Recognition of an ArnR1-like winged helix-turn-helix domain by a minibinder

The surface covered by the binder consisted of an exposed β-strand, the end of the helix before it, and neighboring loop and strand residues. It belonged to an ArnR1-like winged helix-turn-helix domain-containing protein from Candidatus Thorarchaeota, and the binder was a 93-residue miniprotein. All structures and binding effects described here were computed, and none was measured.

Target sequence: MDFILQPSVWGILMELKWGDRFERDLIEKIPQEGIAFDEIRDRLLELGLVYRFRGGQNSPYLCLTDKGQLLMDRLIQAQDILDSDDSI

Starting binder sequence: SLPRAILEAAKLVKRRTEEFIRQGLSDEQIKRRAAYIAEVENGAYFKRNFGIPEVKLTMEASADGEHLSTEIEFGDEYSIEFTVSKEAALLNQ

In silico complex, binder last:
Amino acid sequence: MDFILQPSVWGILMELKWGDRFERDLIEKIPQEGIAFDEIRDRLLELGLVYRFRGGQNSPYLCLTDKGQLLMDRLIQAQDILDSDDSI
Amino acid sequence: SLPRAILEAAKLVKRRTEEFIRQGLSDEQIKRRAAYIAEVENGAYFKRNFGIPEVKLTMEASADGEHLSTEIEFGDEYSIEFTVSKEAALLNQ
């Protein structure tokens, strides 16, 4: 769980929630210092959260698996609960 | 489109691999059956519809035996990678 909540990893997963993304576009979303994109990507593959497509003349790109989609659906629901205005 | 067809082929192989895990097949049996689906059944589709001469599946068990790392190559230009978890497959059925 700690891995997913890191800002760079969360940012990548939030981008993927809304559509498939080229790796070059995702690399632009992370800090130059910190976890390298390749390490994040390899960990997401290992966790079964993404497919990695390679080929053509384009950068490799990532798509969420069903597991990855379910995970993000649940985390966004949790965030909505946290952000809800239940004060009075 | 070819990228969409490749993604759908990968989803099919992943679903069938999960079924084979639930049936209790060995890693070698799973690899052989997944390869038949990808290389023969899907291979005919990709050759007919996209001119892809050969589809090849590679599947390797992790050191702890819990994961099957999978790559499917479509000719010499395209590939897709994913991982199948044995624990997740067993929990979902």
């Amino acid at each position: 769980m700690d891995f997913i909540l890191q800002p760079s990893v969360w940012g990548i997963l939030m981008e993927l929630k809304w559509g498939d993304r080229f790796e070059r576009d995702l690399i632009e979303k992370i800090p130059q210092e910190g976890i390298a994109f390749d390490e994040i990507r390899d960990r997401l593959l290992e966790l079964g959260l993404v497919y990695r497509f390679r080929g053509g003349q384009n950068s490799p790109y990532l798509c969420l698996t069903d597991k990855g989609q379910l995970l993000m659906d649940r985390l966004i629901q949790a965030q909505d609960i946290l952000d809800s205005d239940d004060s009075i | 489109s070819l990228p969409r067809a490749i993604l759908e082929a990968a989803k099919l192989v992943k679903r069938r691999t999960e079924e084979f895990i639930r049936q209790g097949l060995s890693d070698e049996q799973i690899k052989r059956r997944a390869a038949y689906i990808a290389e023969v059944e899907n291979g005919a589709y990709f050759k007919r519809n996209f001119g892809i001469p050969e589809v090849k599946l590679t599947m390797e068990a992790s050191a702890d035996g819990e994961h099957l790392s999978t790559e499917i190559e479509f000719g010499d230009e395209y590939s897709i990678e994913f991982t199948v978890s044995k624990e997740a497959a067993l929990l979902n059925q």

In the starting model, the binder's third strand paired with the target strand through backbone hydrogen bonds to R52 and R54. Side chains from that binder strand and from the first helix lay against the target's Y51 and F53. Each design was made from, and compared with, the best sequence so far, called the parent sequence. Replacements always refer to the binder.

1. The first replacement was P3Y, in the first helix, where proline rested against the target's F53. With P3Y, the binder was predicted to hold the target more firmly. The tyrosine kept that contact, reached the target's Y61 and formed a hydrogen bond to its D20, although binder Y78 lost touch with target G56, and binder I80 with F53. A ring tipped with a hydroxyl probably suited this mixed aromatic and acidic patch. This design became the parent sequence.

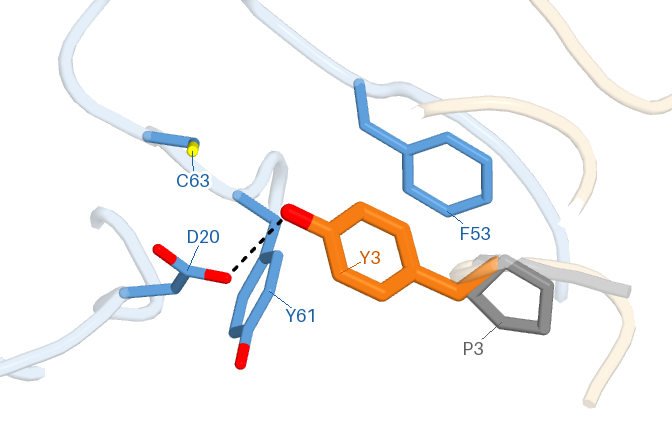
P3Y beside target D20, F53, Y61 and C63, with the old side chain in gray, the new one in orange and target residues in blue. These views use one predicted model apiece and draw its polar contacts as dashes; the text follows the consensus of the predictions, so the two can differ.

2. A10Q replaced a first-helix alanine that lay against the target's Y51. Its modelled effect was to reduce binding sharply. The glutamine found no lasting contact, binder K11 and K14 came away from Y51, and binder L7 left target C63. A longer, polar side chain probably did not fit where the helix closely approached the ring.

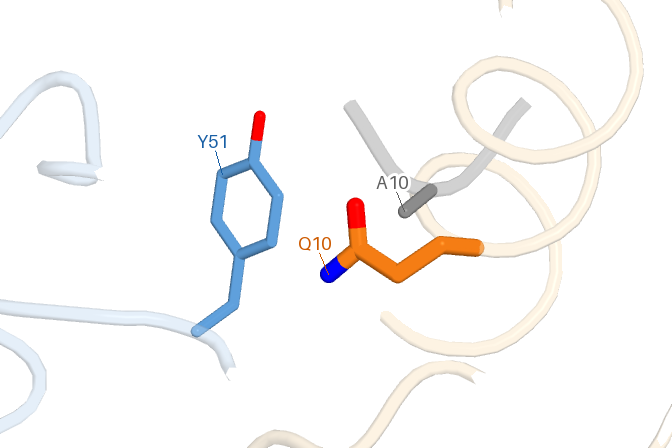
A10Q and target Y51.

3. The I80Y variant altered the third strand, where isoleucine touched the target's Y51. It was predicted to be much the weaker binder. No reliable bound arrangement emerged, so crowding by the larger, rigid ring was only a possible explanation.

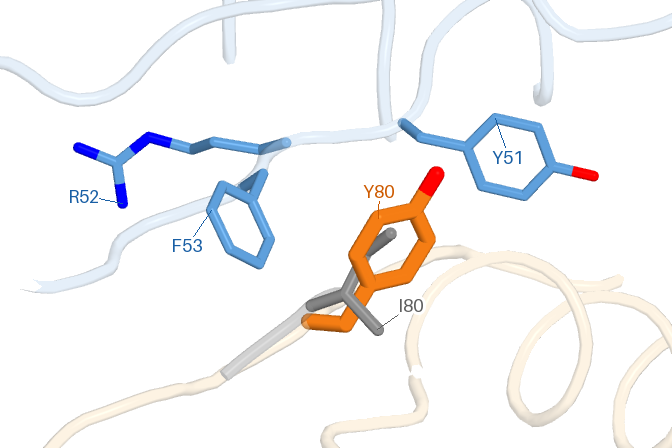
I80Y with target Y51, R52 and F53.

4. Y78W and F82I were combined in the third strand, where Y78 had covered the target's F53 and G55, and F82 its Y51. The binder bearing both was expected to engage the target far less tightly than the parent sequence. The complex could not be modelled with confidence, and the effect of enlarging one aromatic side chain could not be separated from that of removing the other.

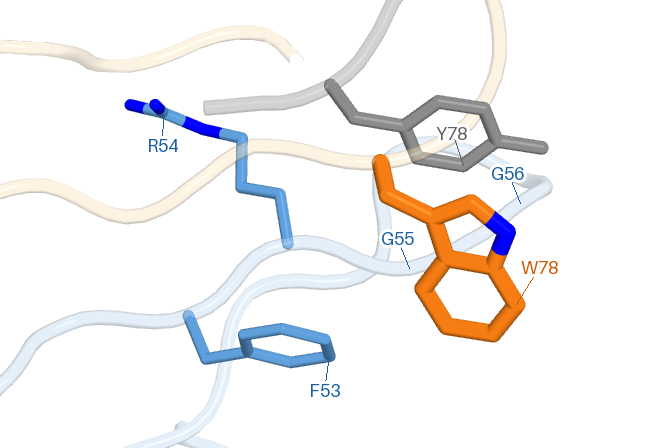
Y78W near target F53, R54, G55 and G56.

5. The next design paired I80A with E81D. I80 had touched the target's Y51, while E81 had lain against its L45 and R52 and formed salt bridges to R52 and R54. Predicted affinity decreased steeply. A80 met F53 instead of Y51, binder L7 gained contact with F53, and binder Y78 lost it. D81 kept only the backbone bond to R52 and the salt bridge to R54. Either shortened side chain might have been responsible.

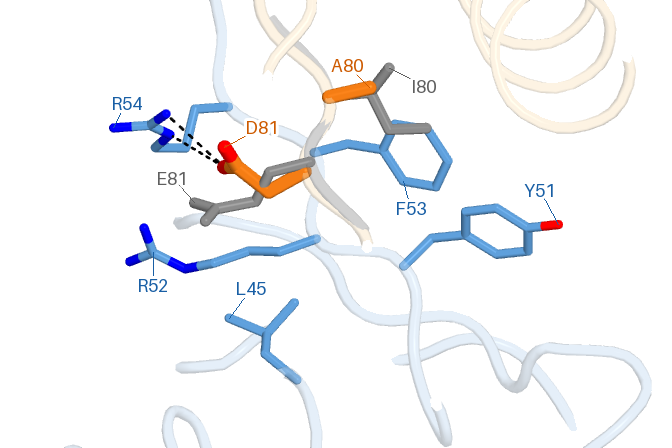
E81D and I80A with target L45, Y51, R52, F53 and R54.

6. A10F put an aromatic ring in place of the alanine facing the target's Y51. Under this replacement, computed binding was worse. F10 still touched Y51, and new contacts included a hydrogen bond from binder Y3 to Y51, but binder Y3, L7 and K11 parted from target Y61, C63 and Y51, respectively. As with glutamine, the added bulk seemed to disturb the seating of the helix.

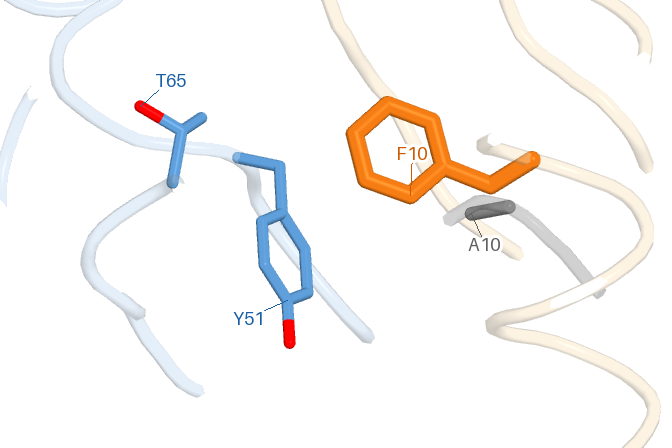
A10F beside target Y51 and T65.

7. Y3V and Y78L replaced two tyrosines, the first in contact with the target's D20, F53 and Y61, the second with its F53 and G55. With the pair, the modelled binder held the target less firmly. L78 kept both contacts, whereas V3 reached only F53. The loss at D20 and Y61 was a plausible cause, in keeping with design 1, although a contribution from Y78L could not be excluded.

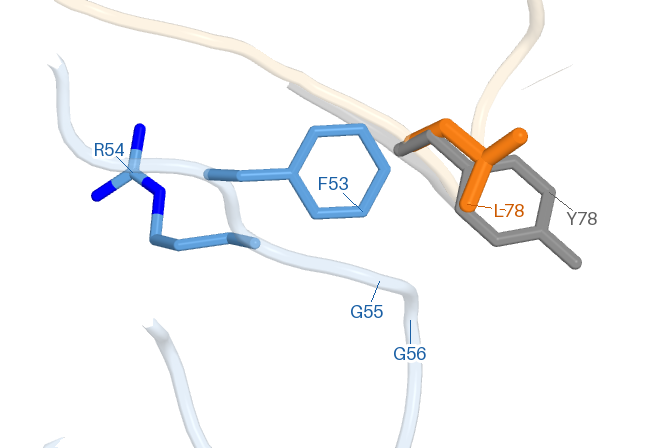
Y78L with target F53, R54, G55 and G56.

8. L7A shortened a first-helix leucine that spanned the target's Y51 and C63. The predicted result was a large reduction in binding. The alanine touched only F53, which binder I80 also now reached and binder Y78 no longer did. A methyl group probably could not fill the hydrophobic space that leucine had occupied.

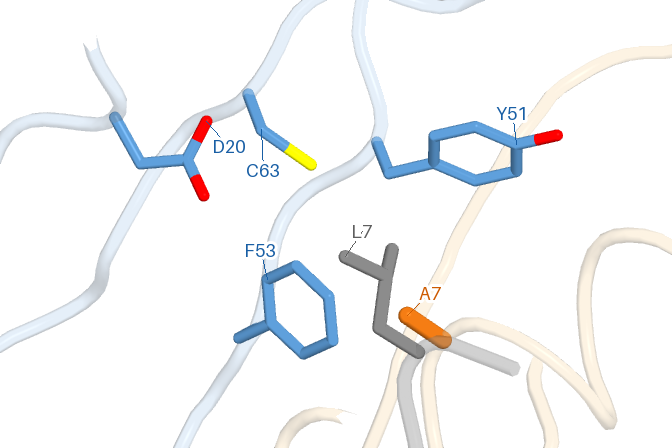
L7A among target D20, Y51, F53 and C63.

9. The variant with K11L and K14R changed two first-helix lysines, both lying against the target's Y51. It was computed to be a far weaker binder. L11 only grazed target Y51 and D66, and R14 settled against target T65. Lysine can lay its flexible hydrocarbon stem along an aromatic ring, and losing this cover may have mattered, but neither replacement was tested alone.

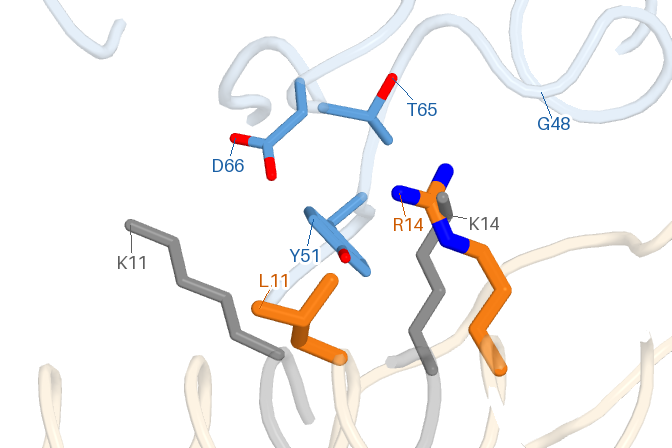
K14R and K11L with target G48, Y51, T65 and D66.

10. S79W and I80Q altered adjacent third-strand positions. S79 had hydrogen-bonded to the target's R54 through both backbone and side chain, and I80 had touched its Y51. The binder bearing them was predicted to engage the target much less tightly, and no dependable pose was found. Bulk at the strand pairing or polarity at a hydrophobic position could each have been at fault.

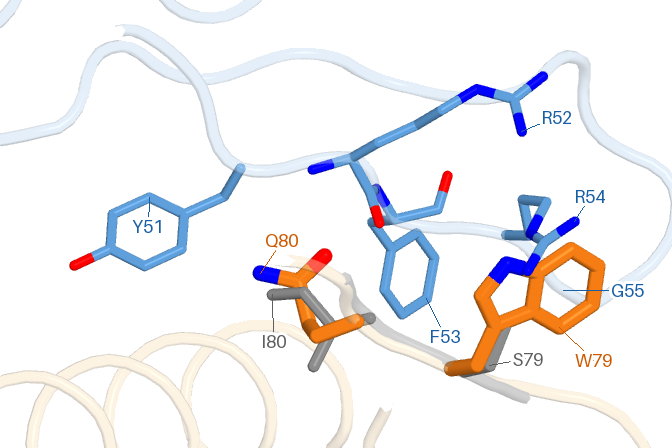
S79W and I80Q, laid onto the earlier design's pose, with target Y51, R52, F53, R54 and G55.

11. E81D was next made alone, shortening the glutamate that touched the target's L45 and paired with its R52 and R54. Predicted affinity was maintained. The aspartate again kept only the backbone bond to R52 and the salt bridge to R54, so the other contacts appeared dispensable. This pointed to I80A as the likely cause of the loss in design 5. The parent sequence was retained.

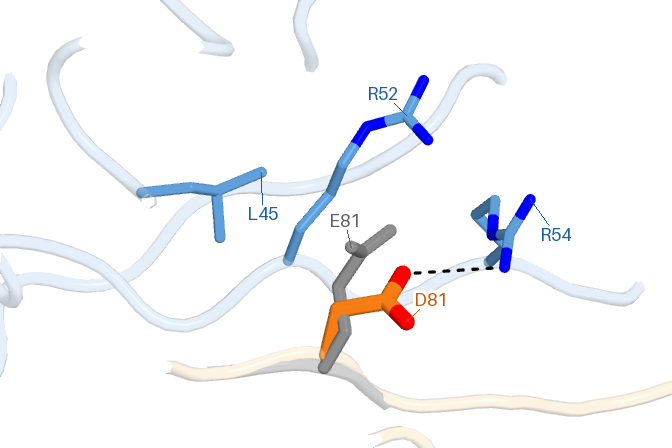
E81D with target L45, R52 and R54.

12. E71L replaced a second-strand glutamate that formed a salt bridge with the target's R54. Under E71L, modelled binding was essentially unaffected, and the replacement was not kept. The leucine only brushed R54. Exposed ion pairs often contribute little because water competes for both partners, which may have been the case here.

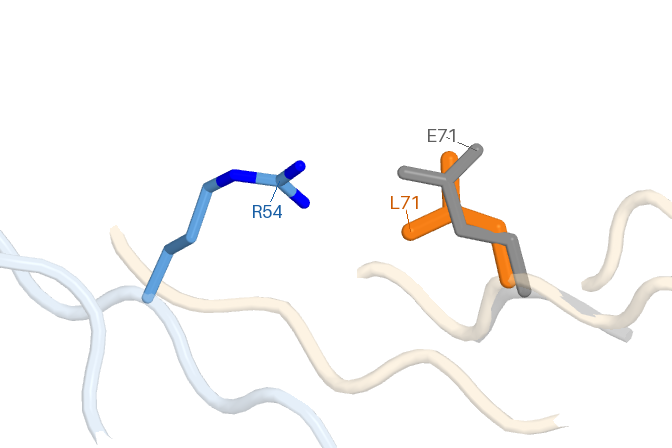
E71L and target R54.

13. I6A trimmed a first-helix isoleucine resting on the target's F53. With I6A, the binder was predicted to hold the target far less firmly. The alanine made no persistent contact, and a new contact between binder I80 and F53 did not compensate. As at position 7, a substantial hydrophobic side chain seemed necessary.

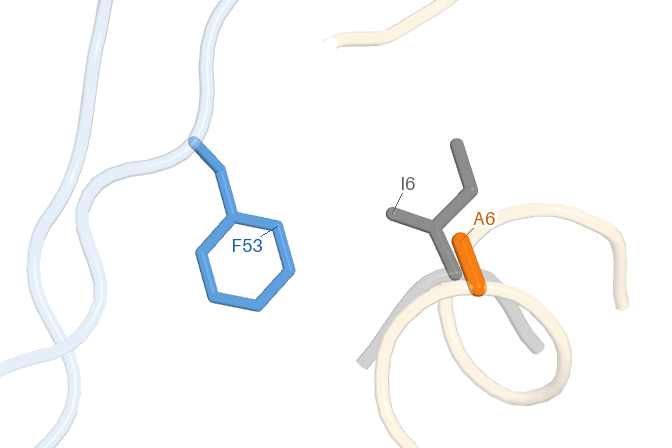
I6A and target F53.

14. K14T was combined with E81R, replacing a lysine on the target's Y51 and the glutamate paired with its R52 and R54. Together they did essentially nothing to computed binding and were not carried forward. T14 scarcely reached Y51, R81 kept only the backbone bond to R52, and binder E71 lost its salt bridge to R54. Unless the effects cancelled, neither the lysine at 14 nor the negative charge at 81 was essential.

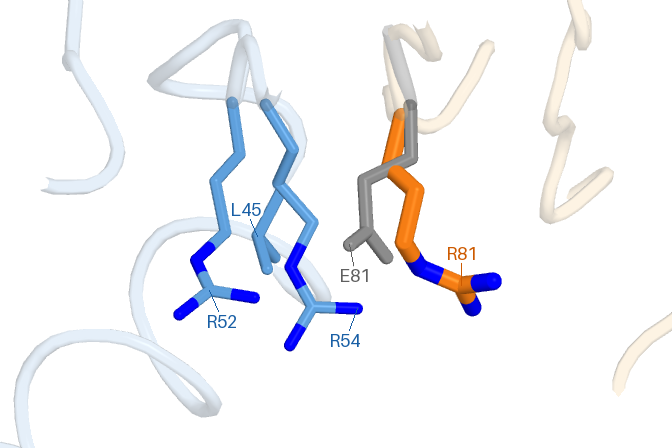
E81R with target L45, R52 and R54.

15. The variant with Y78F and E81Q removed the hydroxyl from the ring on the target's F53 and G55, and neutralized the partner of its R52 and R54. It was predicted to be neither stronger nor weaker than the parent sequence, which stayed in place. F78 preserved both contacts, and Q81 hydrogen-bonded to R52 through backbone and side chain. The ring at 78 apparently sufficed without its hydroxyl.

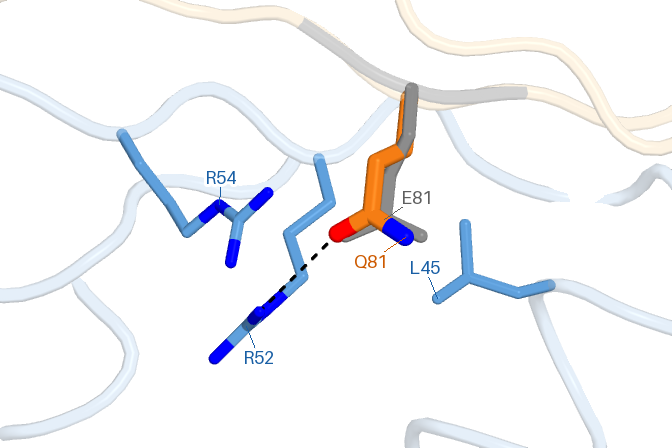
E81Q with target L45, R52 and R54.

16. T58K and H67R were made together. T58, in the first strand, had no regular target contact, and H67, in the second, only grazed the target's E46. The binder bearing both was predicted to engage the target more tightly. K58 remained out of contact, while R67 lay against E46 and formed a salt bridge with it. Arginine's reach and positive charge offered the likelier explanation, though its effect was not isolated. Both replacements entered the parent sequence.

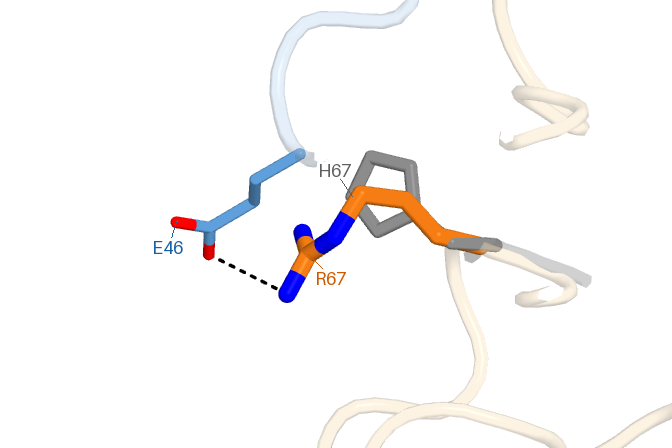
H67R and target E46.

17. V55I, in the first strand, and D76E, in a loop, changed residues that had no sustained contact with the target. Computed affinity stayed about level with that of the new parent sequence. Neither new side chain gained a contact, as seemed reasonable for conservative replacements outside the interface, and neither was kept.

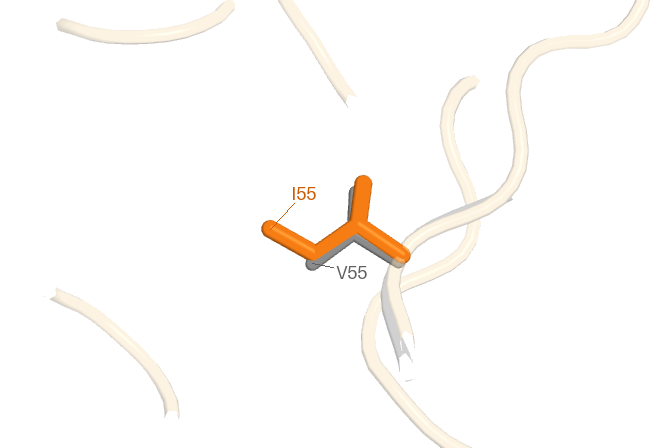
V55I, with no target residue close enough to be drawn.

18. E81K reversed the charge of the glutamate that touched the target's L45 and paired with its R52 and R54. Under E81K, predicted binding was worse. The lysine kept only the backbone bond to R52. Repulsion by the arginines was conceivable, but R81 had lost the same contacts without penalty in design 14, albeit in a different background. The contacts alone did not explain the difference.

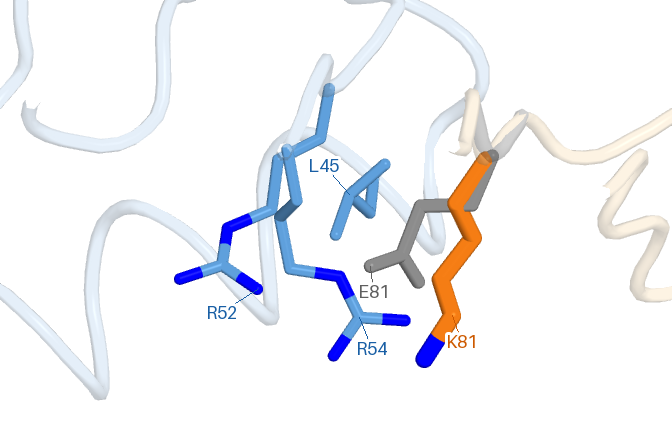
E81K with target L45, R52 and R54.

The best design overall was design 16, which carried P3Y, T58K and H67R. It was predicted to bind better than the starting sequence, and its interface was modelled with confidence.

Final binder sequence: SLYRAILEAAKLVKRRTEEFIRQGLSDEQIKRRAAYIAEVENGAYFKRNFGIPEVKLKMEASADGERLSTEIEFGDEYSIEFTVSKEAALLNQ

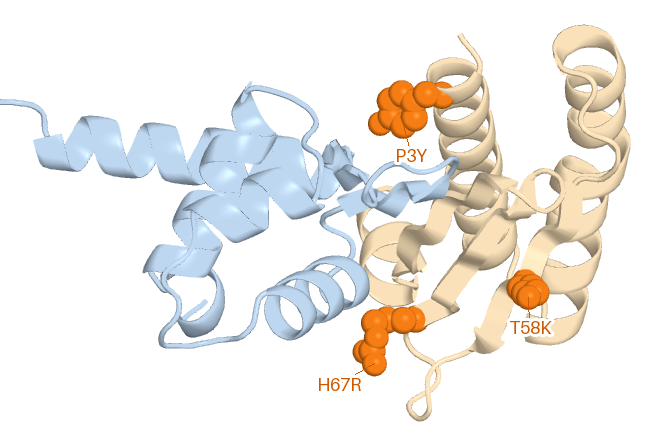
The final complex, with the target in pale blue, the binder in pale orange and side chains that differ from the start as orange spheres.

The predictions favored a binder that paired its backbone with the target's R52 and R54, through positions 81 and 79, and fitted hydrophobic side chains closely around Y51 and F53. That fit rested on binder I6 against F53, L7 against Y51 and C63, and I80 and a small A10 against Y51. Shortening I6 or L7, or enlarging A10, was disfavored, as was every design that replaced I80. Tyrosine or phenylalanine served at 78, and K11, S79 and F82 were safest retained, although the evidence for them came only from paired replacements.

At the margins, the predictions favored tyrosine at 3, reaching the target's D20 and Y61, and probably arginine at 67, opposite its E46. The salt bridges from binder positions 71 and 81 appeared largely optional, though lysine at 81 was best avoided. Above all, the models favored preserving the size and shape of the side chains around the target's Y51 and F53, while adding complementary polar contacts at the edges of that patch.